Engineer: The target is a DNA gyrase/topoisomerase IV subunit A-like protein from Nocardioides aurantiacus.

Target sequence: MAMASNDDGEQIWAKQERLTLLDALIAATSRRDEVFAVLSRSEDPERAVSELRQLLSIEEIPARAIVDLQLRRFTSGERQKLADMRAELLSELD

Starting nanobody binder, numbered sequentially: EVQLVESGGGVVQPGGSLRLSCVASRIDFSFTSYAWYRQTPGNQRDWLATISVSGRTRYADSVKGRFTVSRDNAKNTVYLQMNSLRPEDTALYYCRDYDSEYWGQGTLVTVSS

Computed backbone of the complex, before any changes:
């Protein structure tokens, strides 16, 4: 029998939002030389956010998350954790 | 281990306001979406509002325009601002972590004159 759909739809929506963020972080940590070049030449964090949006073709909120990343997220193990989280999330959305 | 602690409940008059807090521990708060639910005795928990990892929000029709969900990633905290409270808003309020099966203990809101 049919279930209440609002809770299921909210979980799917939240997972899709998380996937968008993970894709942006994976792109940023993959293209780290380009990201740090943007950061190095930017006068302030707001300018960096604007440039990262164009560099990575992403919206503002993922771009702010990139500016706020801890440097440890760029290590190979942490990048693998992001990839693993993405793979698991995709399997949950099947 | 993830723990969620709601607070800020209390007794208010109809038309009043309250702000609920949900403090999350031992999780990567920035990568997690949160939601608020409420429950009256003998009933299932009802979804009220969701805030995604990106800060986007959605609301149930029954609370849209009156309730606002927000998050402060620096404090690992999710908030629910409740305005224009009605007696039917009386319930136990819970926050939920969408990346796990954990719920908080709940905080009681009573709206009565």
């Amino acid at each position: 029998m049919a279930m209440a759909s609002n809770d299921d739809g909210e979980q799917i929506w939240a997972k899709q939002e998380r996937l968008t963020l993970l894709d942006a972080l994976i792109a940023a940590t993959s293209r780290r030389d380009e990201v740090f070049a943007v950061l190095s030449r930017s006068e302030d964090p707001e300018r960096a956010v604007s440039e990262l949006r164009q560099l990575l073709s992403i919206e503002e909120i993922p771009a702010r998350a990139i500016v706020d990343l801890q440097l440890r997220r760029f290590t190979s193990g942490e990048r693998q954790k992001l990839a693993d989280m993405r793979a698991e999330l995709l399997s949950e959305l099947d | 281990e993830v723990q969620l602690v709601e607070s800020g409940g209390g007794v208010v008059q109809p038309g009043g306001s309250l702000r609920l807090s949900c403090v999350a521990s031992r999780i990567d708060f920035s990568f997690t979406s949160y939601a608020w639910y409420r429950q009256t005795p003998g009933n299932q928990r009802d979804w009220l509002a969701t805030i995604s990892v990106s800060g986007r929000t959605r609301y149930a029709d029954s609370v849209k325009g009156r309730f606002t969900v927000s998050r402060d990633n620096a404090k690992n905290t999710v908030y629910l601002q409740m305005n224009s409270l009605r007696p039917e808003d009386t319930a136990l309020y819970y926050c939920r972590d969408y990346d796990s099966e954990y719920w908080g203990q709940g905080t009681l809101v009573t709206v009565s004159s």

Analyst: The structures are computed rather than measured, so every effect on binding is a prediction.

Engineer: Say we swap Val53 to Ser in the binder's CDR2, where valine rests against target Glu17, Arg18 and Leu21. Gain, loss, or no real change?

Analyst: No real change is predicted, so the starting design remains the incumbent, our best so far. Serine only grazes those residues, which suggests that valine's packing contributes little.

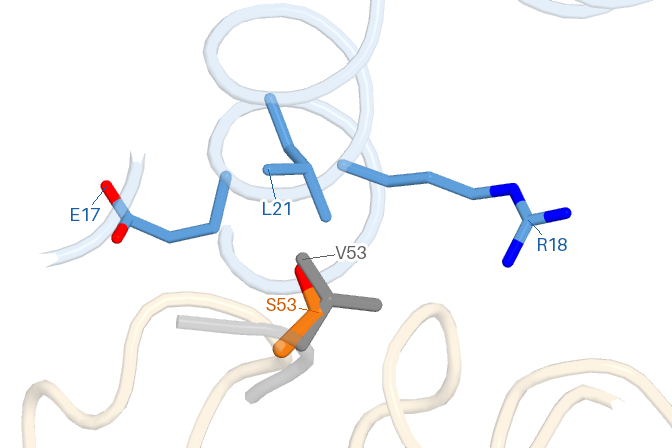
Val53 to Ser near Glu17, Arg18 and Leu21, with the old side chain gray, the new one orange and target residues blue. These views use one predicted model apiece and draw its polar contacts as dashes; the text follows the consensus of the predictions, so the two can differ.

Engineer: In CDR1, Ser33 just brushes target Ala14. Is Ser33 to Tyr bad news for binding?

Analyst: Yes, the prediction is worse, and we keep serine. The variant has no reliably modelled pose, so I can only guess that the ring is too bulky this close to the target helix.

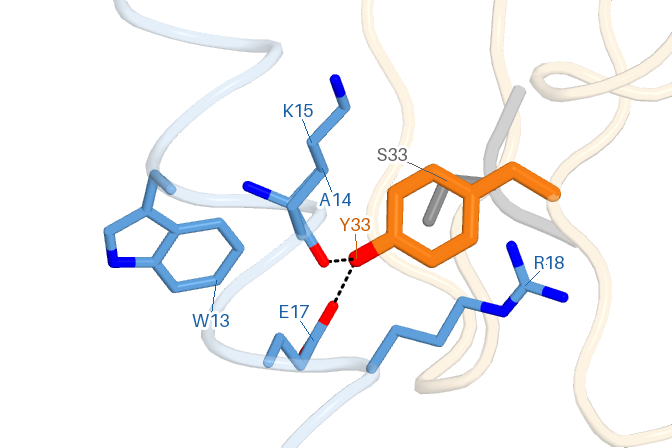
Ser33 to Tyr, with target Trp13, Ala14 and Arg18.

Engineer: Phe31, also in CDR1, lies against target Leu21, Leu25, Arg73 and Met85, and its backbone hydrogen-bonds to Arg18. How does Phe31 to Leu affect the bound state?

Analyst: It is predicted to be stabilised, and this variant becomes the incumbent. Leucine retains only the Met85 contact, so the contacts don't explain the gain. Perhaps a smaller hydrophobic side chain fits this largely greasy patch more easily.

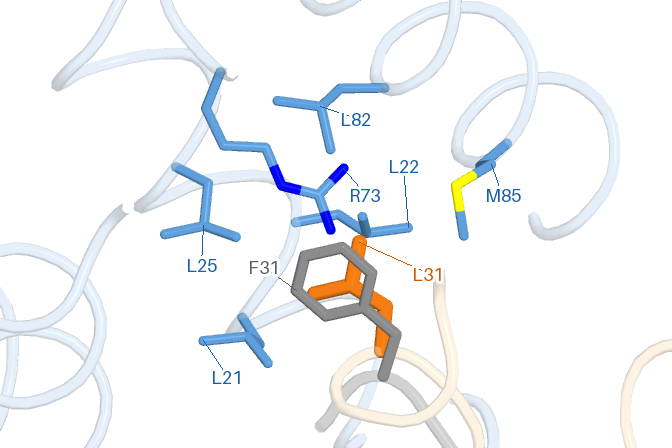
Phe31 to Leu, with target Leu21, Leu25, Arg73 and Met85.

Engineer: With that leucine against target Met85, would the binder bind better or worse after Leu31 to Ile?

Analyst: Worse, according to the prediction, so leucine stays. Isoleucine still meets Met85 and adds a backbone hydrogen bond to target Arg18. The two are equally large and similarly greasy, so branching next to the backbone may be the drawback.

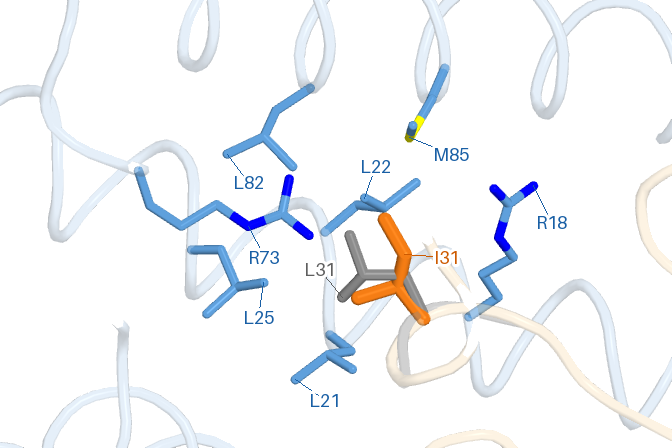
Leu31 to Ile, with target Arg18 and Met85.

Engineer: Ser52 in CDR2 touches target Trp13 and hydrogen-bonds to Glu17. Say we engineer Ser52 to Glu. Gain, loss, or no real change?

Analyst: A large predicted loss, and the swap is dropped. No dependable pose emerges, but a longer, negative side chain would probably be repelled by Glu17.

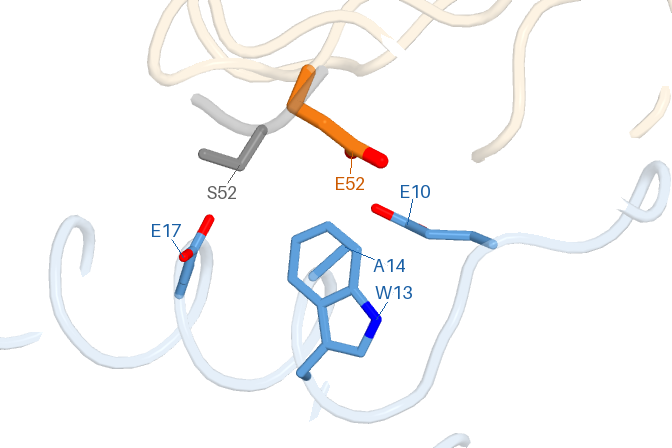
Ser52 to Glu, with target Trp13 and Glu17.

Engineer: Take Leu31 to Asn together with Thr57 to Ser. Leucine contacts target Met85, while the CDR2 threonine skims Trp13. Is the pair bad news?

Analyst: Yes, predicted binding falls, and neither is kept. Asn31 makes a backbone hydrogen bond to target Arg18 but leaves Met85, while Ser57 still skims Trp13. Losing hydrophobic contact is a plausible cause, though the swaps aren't separated.

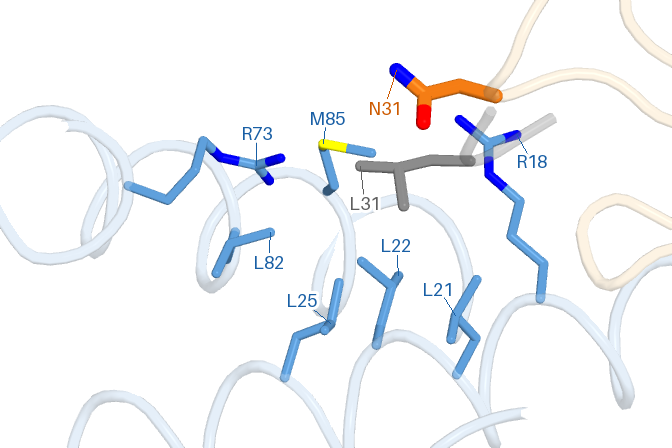
Leu31 to Asn, with target Arg18 and Met85.

Engineer: Both Ser52 and Ser54 in CDR2 hydrogen-bond to target Glu17, and they touch Trp13 and Ile61 respectively. What do Ser52 to Ile and Ser54 to Gly together do to the bound state?

Analyst: It is predicted to be about as stable, so the incumbent stands. Both hydrogen bonds go, and Gly54 hardly reaches Ile61. Ile52 lies against target Trp13, Ala14 and Glu17, and that packing may compensate.

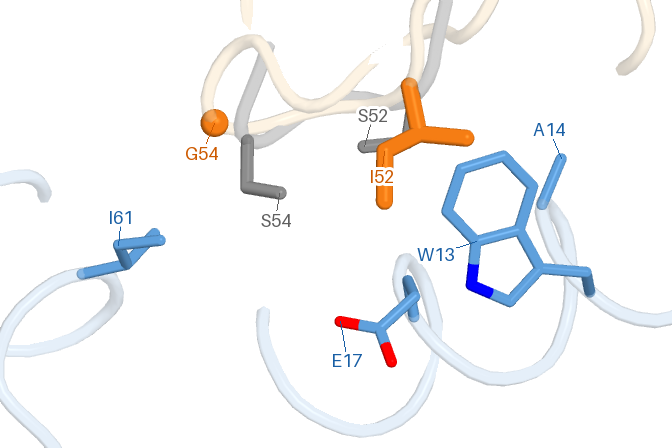
Ser52 to Ile and Ser54 to Gly, with target Trp13, Ala14, Glu17 and Ile61.

Engineer: Back at the leucine beside target Met85, would binding be better or worse after Leu31 to His?

Analyst: Far worse in the prediction, so we retain leucine. The pose is too uncertain to read contacts from, though a polar ring may be a poor match for this hydrophobic patch.

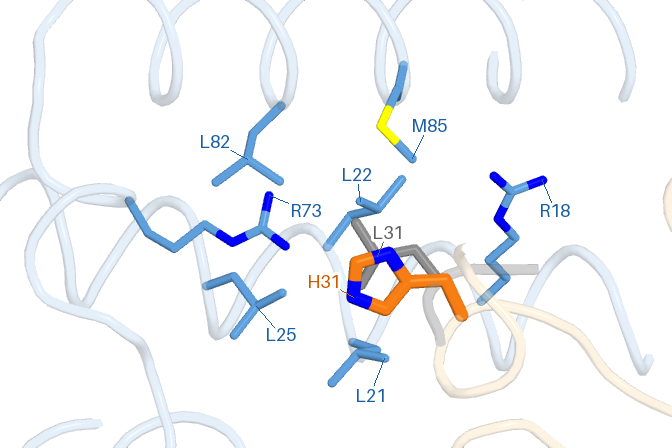
Leu31 to His, with target Leu21, Leu25 and Met85.

Engineer: Tyr98 in CDR3 leans on target Gln11 and Ala14. Say we make Tyr98 to Asp. Gain, loss, or no real change?

Analyst: A predicted gain, giving a new incumbent. Aspartate forms salt bridges with target Lys15 and Arg18. The pose shifts, and binder Tyr37 loses its hold on target Asp7. Pairing with the positive residues seems to outweigh both that loss and the nearby negative charge of target Glu92.

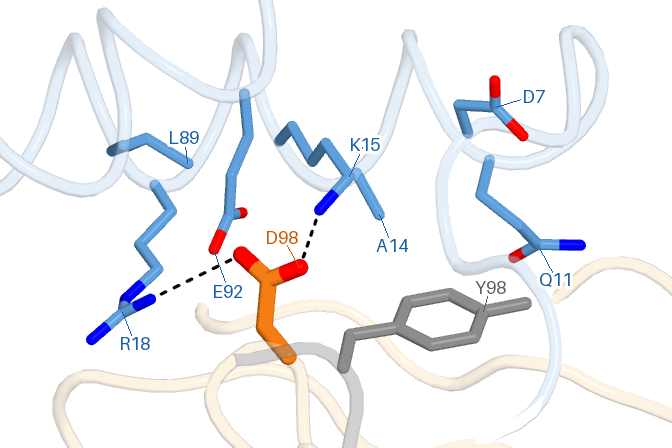
Tyr98 to Asp, with target Gln11, Lys15, Arg18 and Glu92.

Engineer: Ser54 hydrogen-bonds to target Glu17 and touches Ile61. Is Ser54 to Leu bad news?

Analyst: No, it's predicted to be good news, and we carry it forward. Leucine nestles among target Glu17, Thr20, Leu21, Ile61 and Pro62, and covering that mostly nonpolar surface probably repays the lost hydrogen bond. The pose moves again, with binder Tyr37 bonding to target Asp7 and binder Arg58 pairing with target Glu10.

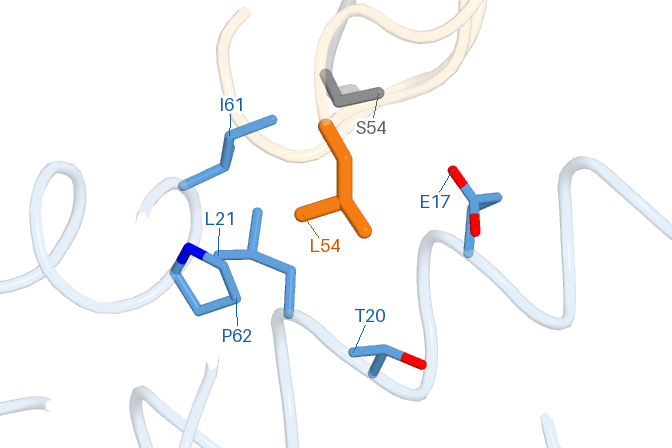
Ser54 to Leu, with target Glu17, Thr20, Leu21, Ile61 and Pro62.

Engineer: With leucine in that cluster, how would you characterise the impact of Leu54 to Ile on the bound state?

Analyst: It is strongly destabilised in the model, so leucine remains. The pose shifts, and isoleucine keeps target Glu17 and Ile61 but loses Thr20, Leu21 and Pro62. Its earlier branch probably prevents it from filling the same space.

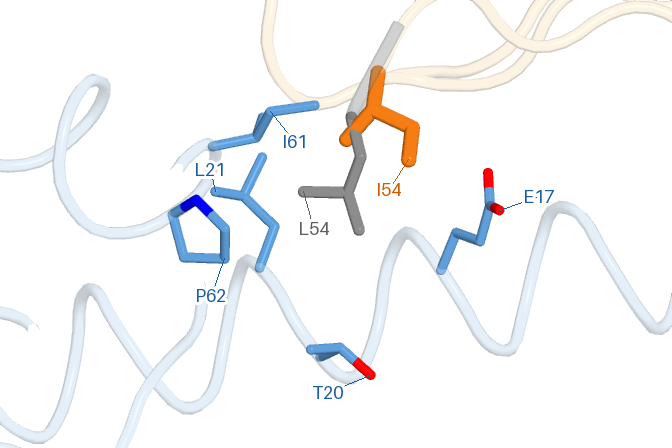
Leu54 to Ile, with target Glu17, Thr20, Leu21, Ile61 and Pro62.

Engineer: Ser33 still makes only glancing contact with target Ala14. Better or worse after Ser33 to Asp?

Analyst: Worse, the prediction says, and serine stays. Aspartate meets Ala14 and forms a salt bridge with target Arg18, but the pose shifts, and Arg18 loses its bonds to binder Asp99 and the Leu31 backbone. The new bridge may simply displace existing interactions.

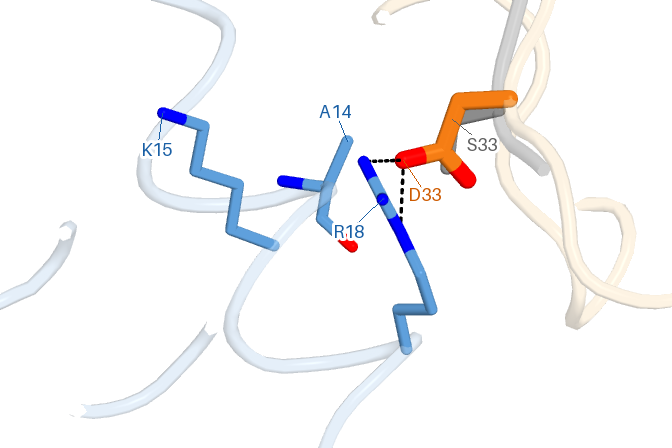
Ser33 to Asp, with target Ala14, Lys15 and Arg18.

Engineer: In the present incumbent, Leu31 touches target Met85 and its backbone bonds to Arg18. Say we try Leu31 to His here. Gain, loss, or no real change?

Analyst: A predicted loss, so it isn't adopted. This time the contacts are readable: histidine preserves the backbone bond but gives up Met85. That again suggests a need for well-fitted hydrophobic contact.

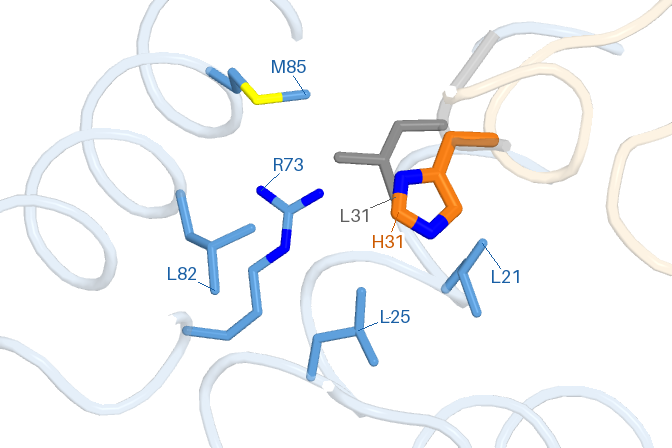
Leu31 to His, with target Leu21, Leu25 and Met85.

Engineer: Val53 touches target Arg18 and Leu21. Asp99, in CDR3, forms a salt bridge with Arg18 but sits near target Glu92. Is Val53 to Ala plus Asp99 to Asn bad news?

Analyst: No, predicted binding improves, and both join the incumbent. Ala53 still touches Arg18, while Asn99 only grazes Arg18 and Glu92. In CDR1, Asp28 gains a salt bridge to target Lys81, and Ser30 and Ser33 hydrogen-bond to target Arg73 and the Ala14 backbone respectively. Less charge repulsion or less bulk could be responsible, but neither swap can be credited alone.

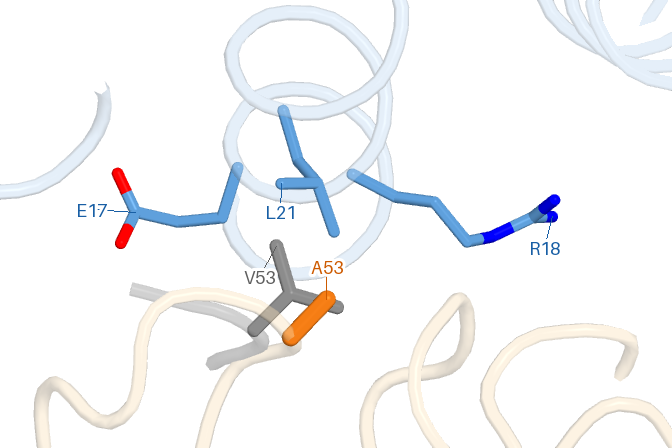
Val53 to Ala, with target Glu17, Arg18 and Leu21.

Engineer: Ser30 has that bond to target Arg73, and Asp98 touches Lys15 and pairs with Arg18. How do Ser30 to Tyr and Asp98 to Tyr together affect the bound state?

Analyst: It is predicted to be greatly destabilised, and both are discarded. Tyr30 keeps a bond to Arg73 and reaches target Leu25, while Tyr98 lies along target Glu10, Gln11 and Ala14. Position 98 loses its salt bridge, and binder Asp28 loses those to target Arg73 and Lys81. Lost charge pairing fits the earlier result at 98, though Tyr30 may share the blame.

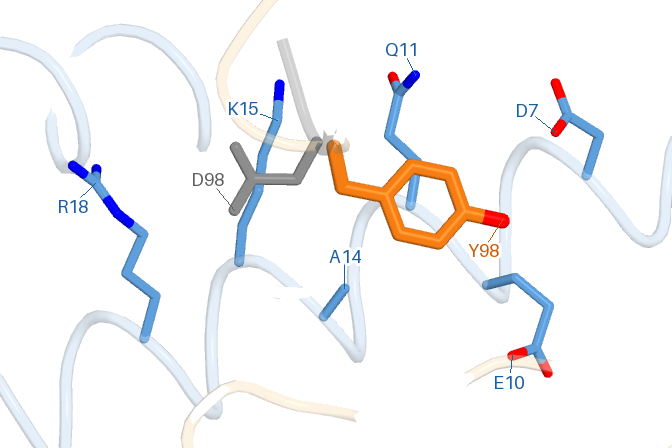
Asp98 to Tyr, with target Glu10, Gln11, Ala14, Lys15 and Arg18.

Engineer: In CDR2, Ser52 bonds to target Glu17, Arg58 pairs with Glu10, and both touch Trp13. Better or worse after Ser52 to Gly with Arg58 to Phe?

Analyst: Much worse, by prediction, so the incumbent holds. Glycine has little contact left, and phenylalanine meets target Asn6, Glu10 and Trp13 without a salt bridge. The pose shifts, and binder Asp28 loses its bridges too. New backbone bonds from binder Ala53 and Leu54 to Glu17 apparently can't compensate, but I can't say which swap costs more.

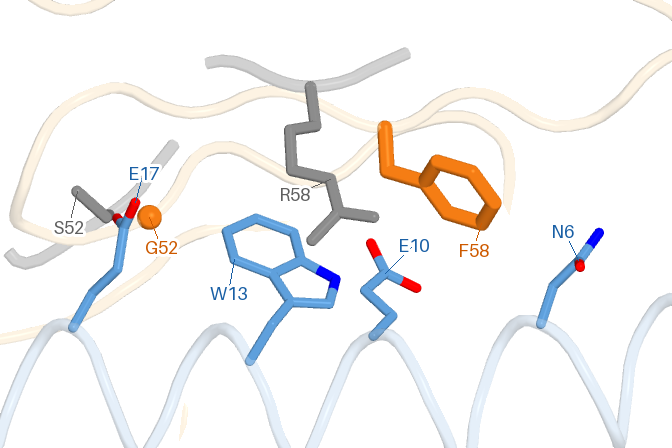
Arg58 to Phe and Ser52 to Gly, with target Asn6, Glu10, Trp13 and Glu17.

Engineer: Leu54 still sits among target Glu17, Thr20, Leu21, Ile61 and Pro62. Say we make Leu54 to Met. Gain, loss, or no real change?

Analyst: A predicted loss, so we keep leucine. Methionine reaches the same residues, so local contacts don't explain it. Its flexibility may carry a cost, and farther away binder Asp28 and Ser30 lose their bonds to target Lys81 and Arg73 respectively.

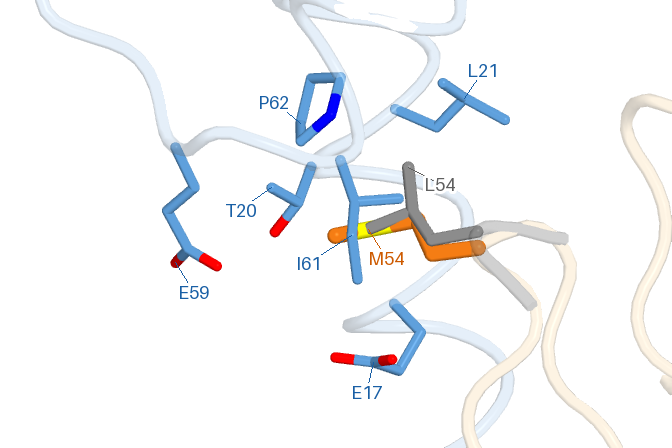
Leu54 to Met, with target Glu17, Thr20, Leu21, Ile61 and Pro62.

Engineer: Arg96 in CDR3 is only lightly in contact with target Asp7 and Gln11. Is Arg96 to Lys bad news?

Analyst: It's predicted to be neither good nor bad, and arginine stays. Lysine makes no lasting contact with the target, but there was probably little to lose.

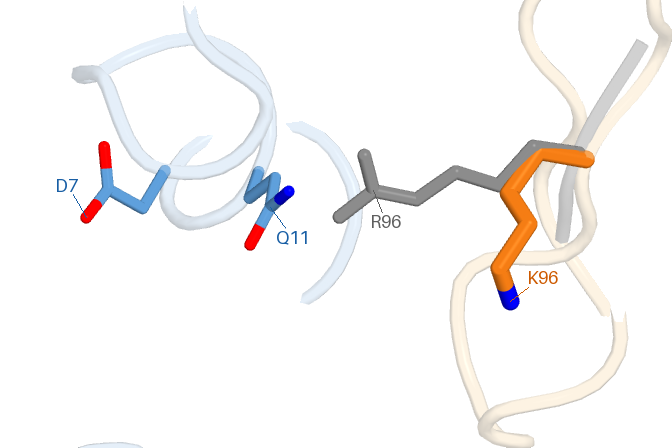
Arg96 to Lys, with target Asp7 and Gln11.

Engineer: Which design comes out best overall?

Analyst: The one carrying Phe31 to Leu, Val53 to Ala, Ser54 to Leu, Tyr98 to Asp and Asp99 to Asn. It is predicted to bind far better than the start, with a confidently modelled interface.

Its sequence is: EVQLVESGGGVVQPGGSLRLSCVASRIDFSLTSYAWYRQTPGNQRDWLATISALGRTRYADSVKGRFTVSRDNAKNTVYLQMNSLRPEDTALYYCRDDNSEYWGQGTLVTVSS

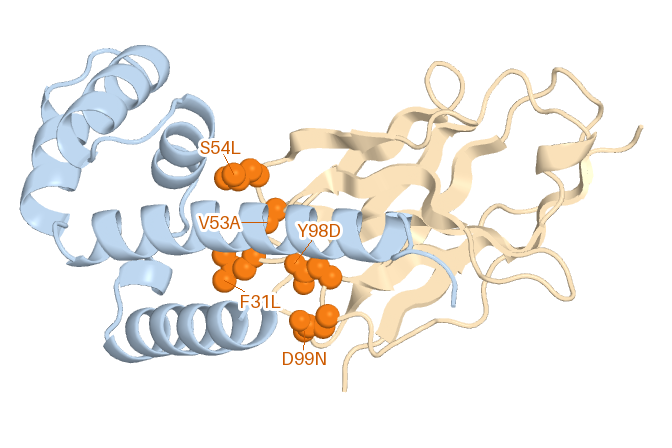
The whole final complex, with the target pale blue, the binder pale orange and side chains that differ from the start as orange spheres.

Engineer: So what does this target want from a binder?

Analyst: The predictions favor leucine at two hydrophobic sites on the target's helices: binder position 31 against Leu21, Arg73 and Met85, and position 54 against Thr20, Leu21, Ile61 and Pro62. Shape seems to matter, since isoleucine does worse at both, as do phenylalanine and histidine at 31 and methionine at 54.

They also favor complementary charge, most clearly binder Asp98 beside target Lys15 and Arg18. In the final model, binder Asp28 pairs with target Arg73 and Lys81, while binder Arg56 and Arg58 flank target Trp13 and pair with Glu17 and Glu10 respectively. Framework Tyr37 and Trp47 meet target Asp7 and Glu10. None of these supporting residues is varied alone, so their individual worth is less certain.

Close to the target helix, the predictions favor keeping serine at binder position 33 and accept small residues at 53. Position 52 takes serine, or isoleucine when paired with Gly54. Avoid tyrosine or aspartate at 33, glutamate at 52 facing target Glu17, and new contacts that come at the expense of established salt bridges.